This site on a 2Fe-2S ferredoxin-type domain-containing protein from Bacteroidota sets opposite charges close together, beside a strand bearing tyrosines and a proline. A binder faces both problems at once: pairing the charges and covering the rings.

Target: MPSDKSNIPLTLVYKGEYYPIRTYVNEYCSLMTLVSNRLAIPGFGLCCGMGSCGTCMVMMGSKHSSISRPVLACDIQVDDELSNTQINIPETRY

Starting antibody Fv: VH: EVTLKESGPALVKPTQTLTLTCTFSGFLFINPELQLGWIRQPPGKALEWLANIYKDDDKRYNPSLKNRLTISKDTSKNQVVLTMTNMDPVDTATYYCARTYYNRVDVWGQGTMVTVSS VL: DIQMTQSPSSLSASVGDRVTITCLASEDFPEALAWYQQKPGKAPKLLIYAADTLESGVPSRFSGSGSGTDYTLTISSLQPEDFATYYCQQKIFGITTFGGGTKVEIK

Predicted structure:
């Protein structure tokens, strides 16, 4: 069996549900792909994948801070900077 | 202001299906972070979560009971309905309607006592 | 499955005492935990959410702490109206689990 690769803890939040997960550096090519693989979210990331249409917009912060910022998940690498972050994913169903 | 009110039978015979209705008021069920659902409590025992429903009609069930539970909503009537099949005396409990925001239940109904006996 | 082990199952204390109730979760993921108070014959009432955040209108003598698997509810100076049963609850992946409850009796 491989060694402990999943050393990056983070929490996805969608529709008010908490999904504490673990990942490892470059498990996915972007945060968008991570979210798409871990959650079934209608319409998430359906734009051209170039970050222009906003369907991969999420709010990124830490679990102990009320401060968060909007990011395009397709522009965020899966790396150690995700450690202990909270990713709030808006409902985009229309 | 915000209220949840349970209605349904006080007495159900074993093997029958229980149907409970929760009528909510004081808010619109349009916020995706809200859920409505049901929690029960047998006399003298702990709280047990049963089911939740989201605005988009997504549903979650207590895994140990999911074969017996169905939750639905009628937003035009401000109602959430729980159906529980094959009732048994061990299901005797107070059944609460509950509103959940994120990971917490912030509004509870008064509860309705349901007794399952011959 | 998330399991919540709550201790003690009951306790007796005097008015003015400091009371601590412990909730041990089986998963060591983030503090997605709430505390409820239930008086006999009444529905539960939310006290604390996100492990340490007081719900509006809850007296400041109530506090919550903890992380990972260990959580506590503290009543800094027990009042007669605090006679109740207290429940912890965690909700992760859409599944809600309650602790077994702690009955607080005024001595």

All structures and changes in binding here are computed, and none is confirmed by measurement. HC and LC mark the binder's heavy and light chains, each numbered sequentially.

At the start, HC Asp56 and Asp58 form salt bridges with target Lys15, and LC Lys91 with target Glu17. HC CDR3 covers target Val13, Gly16 and Tyr18, while LC CDR3 runs along the strand from target Glu17 to Pro20. This design is the current lead until a variant replaces it.

## Trial 1: HC 103

With HC asparagine 103 changed to aspartate, the binder is predicted to bind worse. The CDR3 asparagine rests against target Tyr18, while the aspartate cannot be placed reliably. A negative charge may suit that ring poorly.

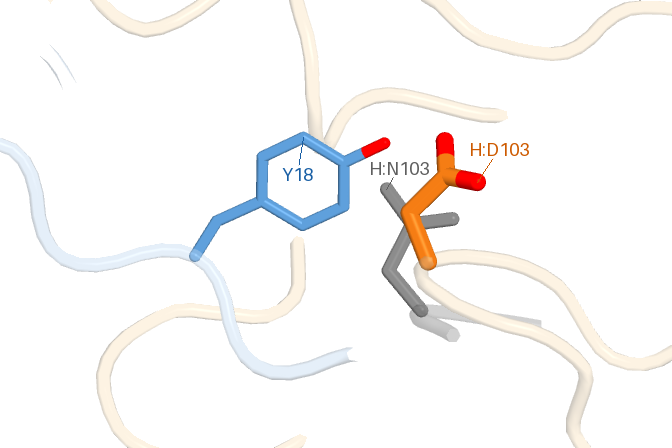
HC asparagine 103 to aspartate near target Tyr18, with the old side chain gray, the new one orange and the target blue. Each close-up shows one of several predicted models, with close polar atoms joined by dashes; some don't hold up in repeat predictions, and the text doesn't count them.

## Trial 2: HC 54

The complex with HC tyrosine 54 changed to arginine is modelled as less tight than the current lead's. The CDR2 tyrosine touches target Lys15 and hydrogen-bonds to target Glu17. Arginine's placement is uncertain, but the lysine may repel it.

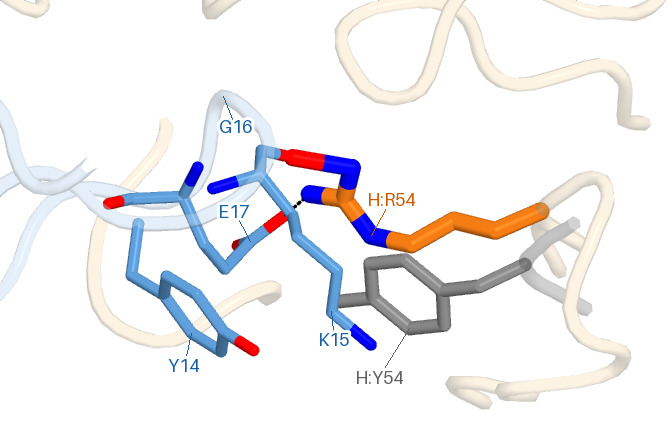
HC tyrosine 54 to arginine, with target Tyr14, Lys15, Gly16 and Glu17.

## Trial 3: HC 54, HC 102, LC 94

As for HC tyrosine 54 to tryptophan, HC tyrosine 102 to threonine and LC glycine 94 to tryptophan, predicted binding ends up far worse. The original residues contact target Val13 and Lys15 through Tyr18. No dependable pose emerges, and the three effects cannot be separated.

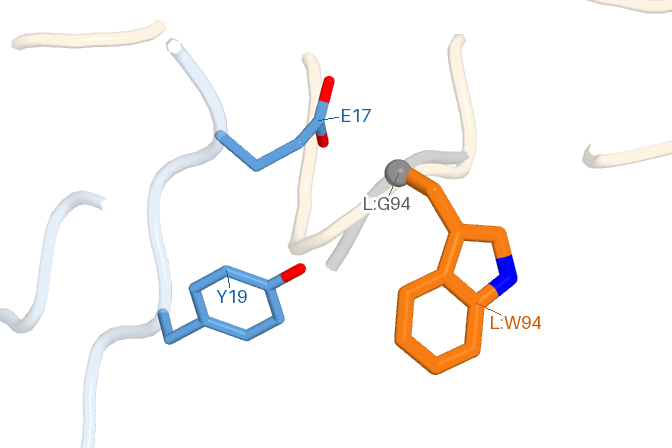
LC glycine 94 to tryptophan, overlaid on the earlier pose, with target Glu17 and Tyr19.

## Trial 4: LC 91

With LC lysine 91 changed to glycine, the binder is expected to bind far worse. The new geometry is unresolved, but glycine cannot supply the salt bridge to target Glu17, which likely explains the loss.

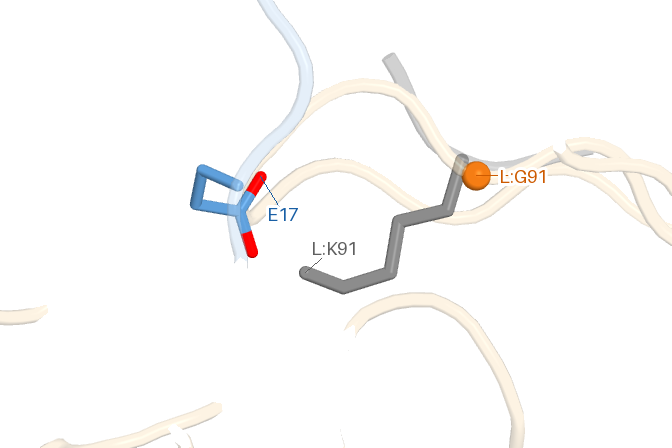
LC lysine 91 to glycine, overlaid on the earlier pose, with target Glu17.

## Trial 5: HC 32

Changing HC proline 32 to asparagine gives a weaker predicted complex. The CDR1 proline lies against target Glu91, and asparagine has no clear placement. Losing the ring's packing surface may be the cost.

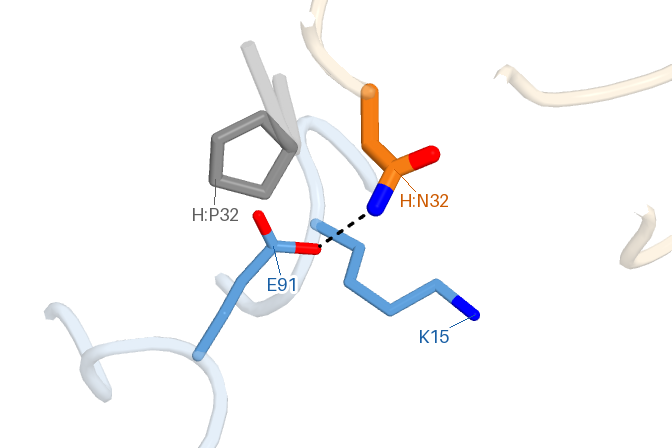
HC proline 32 to asparagine, with target Lys15 and Glu91.

## Trial 6: HC 56, LC 91, LC 94

As for HC aspartate 56 to lysine, LC lysine 91 to tyrosine and LC glycine 94 to phenylalanine, computed binding falls sharply. The pose is uncertain. Target Lys15 and Glu17 each lose a charged partner, and the phenylalanine may crowd a backbone contact with the latter.

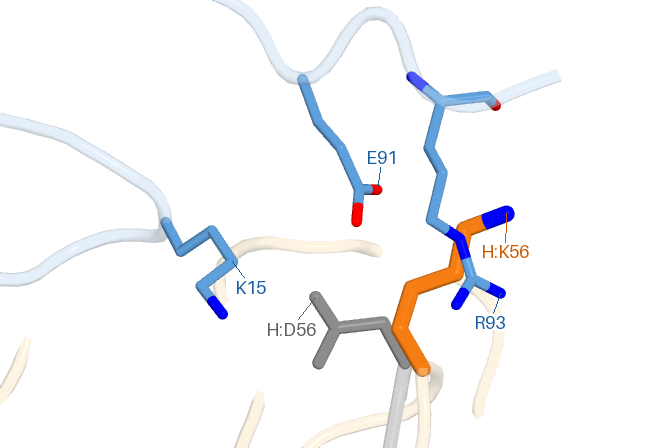
HC aspartate 56 to lysine, overlaid on the earlier pose, with target Lys15, Glu91 and Arg93.

## Trial 7: HC 102

With HC tyrosine 102 changed to asparagine, predicted binding is far worse. The tyrosine spans target Val13, Gly16 and Tyr18. Asparagine, whose contacts are unresolved, is probably too small and polar to cover this patch.

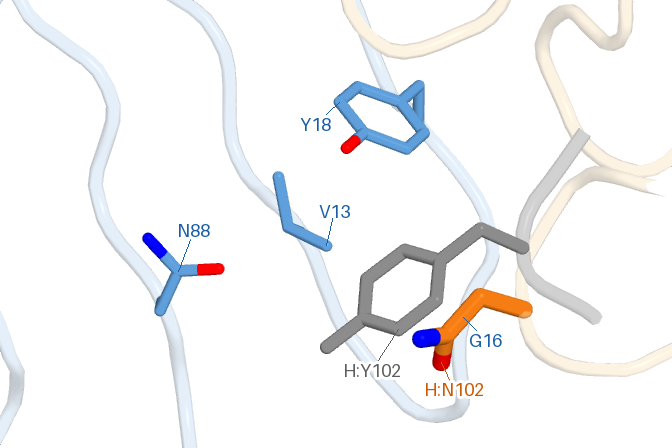
HC tyrosine 102 to asparagine, with target Val13, Gly16, Tyr18 and Asn88.

## Trial 8: HC 32, LC 31, LC 53

The variant combining HC proline 32 to serine, LC glutamate 31 to leucine and LC threonine 53 to isoleucine is predicted to bind less tightly. The proline touches target Glu91, the glutamate pairs with target Lys63, and the threonine has no steady partner. Losing either contact could matter, but no reliable pose shows which.

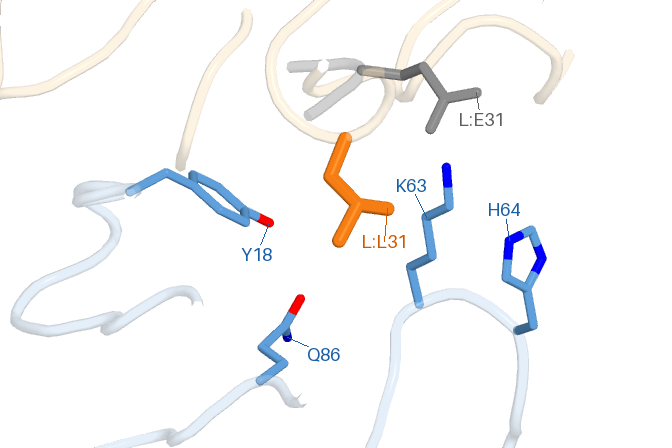
LC glutamate 31 to leucine, with target Tyr18, Lys63, His64 and Gln86.

## Trial 9: HC 56

As for HC aspartate 56 to glutamine, modelled binding ends up far worse. The aspartate pairs with target Lys15 despite lying near target Glu91. Glutamine's position is unclear, but the result suggests that the salt bridge outweighs the repulsion between the acids.

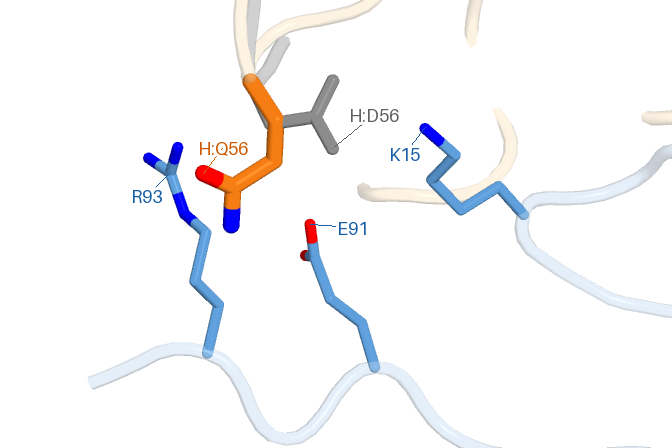
HC aspartate 56 to glutamine, overlaid on the earlier pose, with target Lys15, Glu91 and Arg93.

## Trial 10: HC 54

With HC tyrosine 54 changed to histidine, the binder is predicted to bind better and becomes the current lead. Tyrosine's contacts with target Lys15 and Glu17 give way to a hydrogen bond to that lysine's backbone. A smaller, largely neutral ring may fit better between the charges.

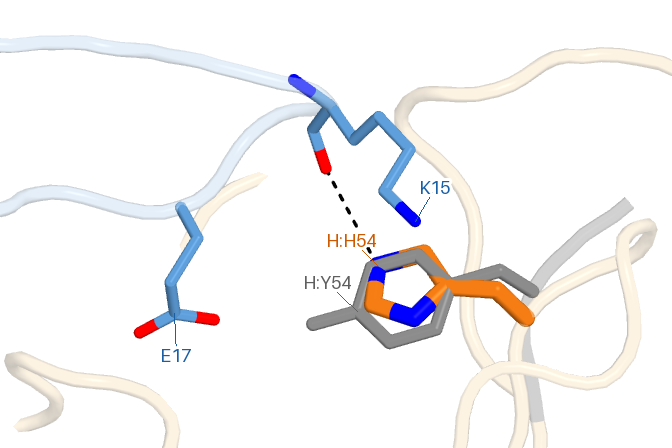
HC tyrosine 54 to histidine, with target Lys15 and Glu17.

## Trial 11: HC 54

The complex with HC histidine 54 changed to aspartate is computed to be less tight than the current lead's. A salt bridge to target Lys15 replaces the backbone hydrogen bond. Since HC Asp56 and Asp58 already engage that lysine, a third acid may add more repulsion than attraction.

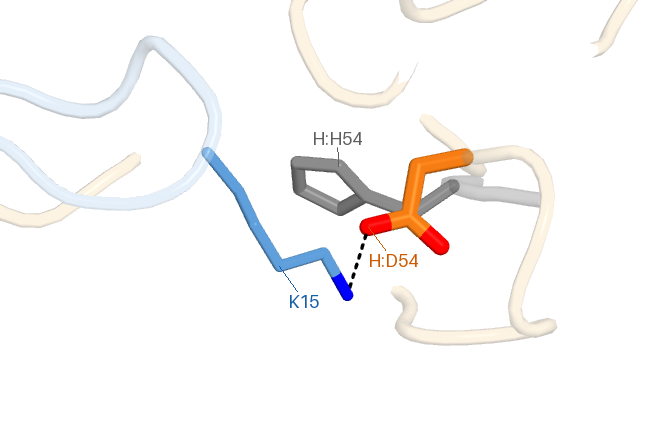
HC histidine 54 to aspartate, with target Lys15.

## Trial 12: LC 94

As for LC glycine 94 to aspartate, expected binding ends up far worse. The glycine's backbone hydrogen-bonds to target Glu17. Aspartate cannot be located with confidence, but could both crowd and repel that glutamate.

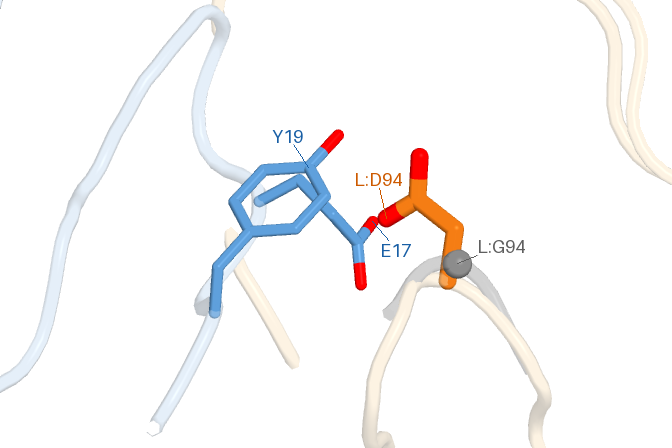
LC glycine 94 to aspartate, overlaid on the earlier pose, with target Glu17 and Tyr19.

## Trial 13: HC 58, LC 92, LC 93

With HC aspartate 58 to isoleucine, LC isoleucine 92 to asparagine and LC phenylalanine 93 to isoleucine in place, predicted binding drops steeply. The changes remove a salt bridge to target Lys15 and may disturb packing against target Tyr19 and Pro20. The new contacts and each change's share are unknown.

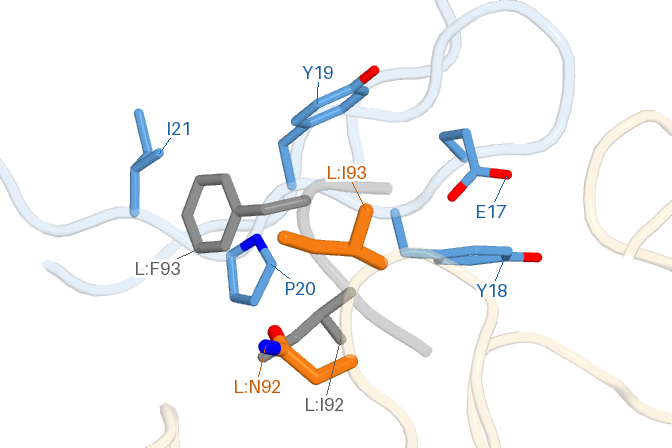
LC phenylalanine 93 to isoleucine and isoleucine 92 to asparagine, with target Glu17 through Ile21.

## Trial 14: LC 30

Changing LC proline 30 to alanine gives a tighter modelled complex, which becomes the current lead. The proline makes no lasting contact, whereas alanine meets target Lys63. Releasing proline's backbone constraint may let CDR1 settle closer.

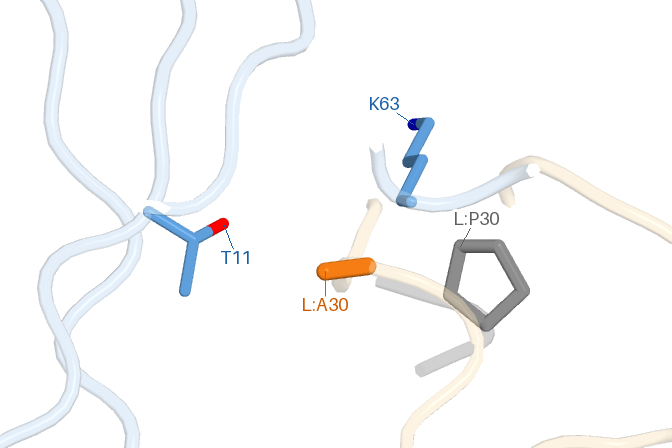
LC proline 30 to alanine, the old binder overlaid on the new pose, with target Thr11 and Lys63.

## Trial 15: HC 60

As for HC arginine 60 to tyrosine, predicted binding ends up far worse. Arginine only grazes target Tyr19. Tyrosine rests against target Glu17, and HC His54 loses its hydrogen bond to the target backbone. That disturbance, or the loss of positive charge near the glutamate, may be responsible.

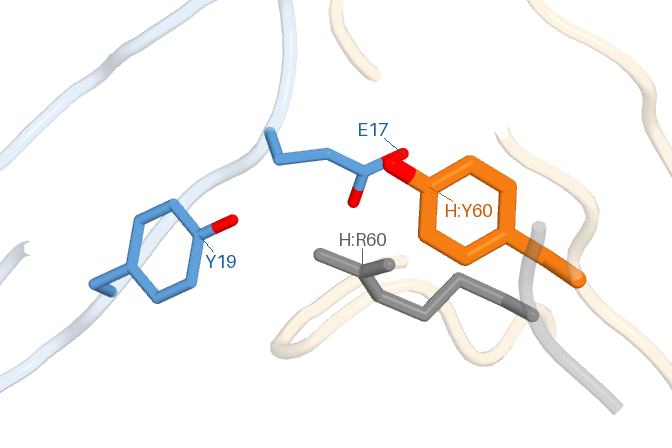
HC arginine 60 to tyrosine, with target Glu17 and Tyr19.

## Trial 16: HC 32, HC 103, HC 105

With HC proline 32 to tyrosine, HC asparagine 103 to methionine and HC valine 105 to isoleucine in place, predicted binding improves, and all three are kept. The tyrosine retains contact with target Glu91 and adds target Lys15. Methionine takes over the contact with target Tyr18, while HC 105 still has no steady partner.

Elsewhere, HC Arg60 gains a salt bridge to target Glu17 as LC Gly94 loses its hydrogen bond there. LC Ala30 replaces LC Phe29 against target Pro20, and HC Lys55 no longer pairs with target Glu91. No single change can be credited.

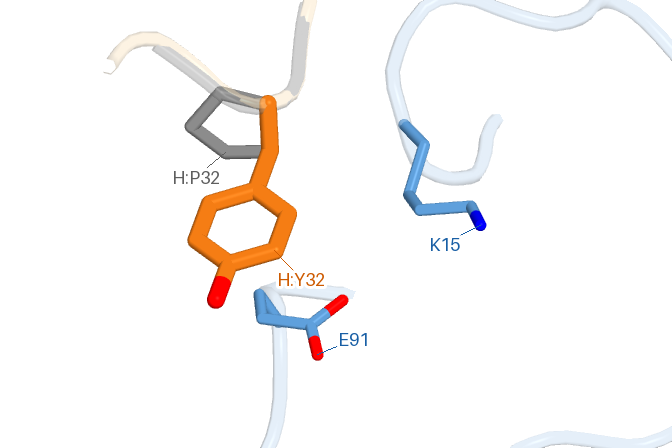
HC proline 32 to tyrosine, with target Lys15 and Glu91.

## What the target wants

The best design comes from trial 16 and is predicted to bind far better than the start. It carries HC Tyr32, His54, Met103 and Ile105, plus LC Ala30.

Final Fv: VH: EVTLKESGPALVKPTQTLTLTCTFSGFLFINYELQLGWIRQPPGKALEWLANIHKDDDKRYNPSLKNRLTISKDTSKNQVVLTMTNMDPVDTATYYCARTYYMRIDVWGQGTMVTVSS VL: DIQMTQSPSSLSASVGDRVTITCLASEDFAEALAWYQQKPGKAPKLLIYAADTLESGVPSRFSGSGSGTDYTLTISSLQPEDFATYYCQQKIFGITTFGGGTKVEIK

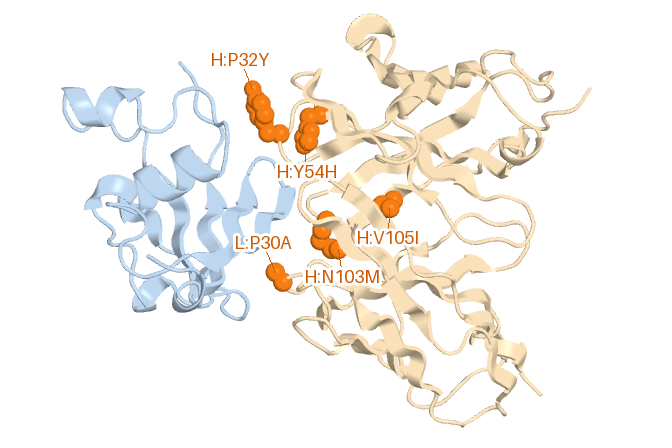
The final complex, with the target pale blue, the binder pale orange and side chains that differ from the start as orange spheres.

The predictions favor aspartates at HC 56 and 58 for target Lys15, though only the first is tested alone, and the positive LC Lys91 and HC Arg60 for target Glu17. Between those target charges, histidine fares best of the residues tried at HC 54.

They also favor a broad aromatic at HC 102, glycine at LC 94 and alanine over proline at LC 30. LC Ile92 and Phe93 give nonpolar cover to target Pro20, with the phenylalanine also pairing backbone to backbone with target Tyr18. Like HC Tyr32 and Met103, these two are tested only in combination.

The changes to avoid, on these predictions, are removing the charged partners of target Lys15 or Glu17, shrinking HC 102, putting a small polar residue at HC 32, and adding arginine or aspartate at HC 54 or an acid at HC 103 or LC 94.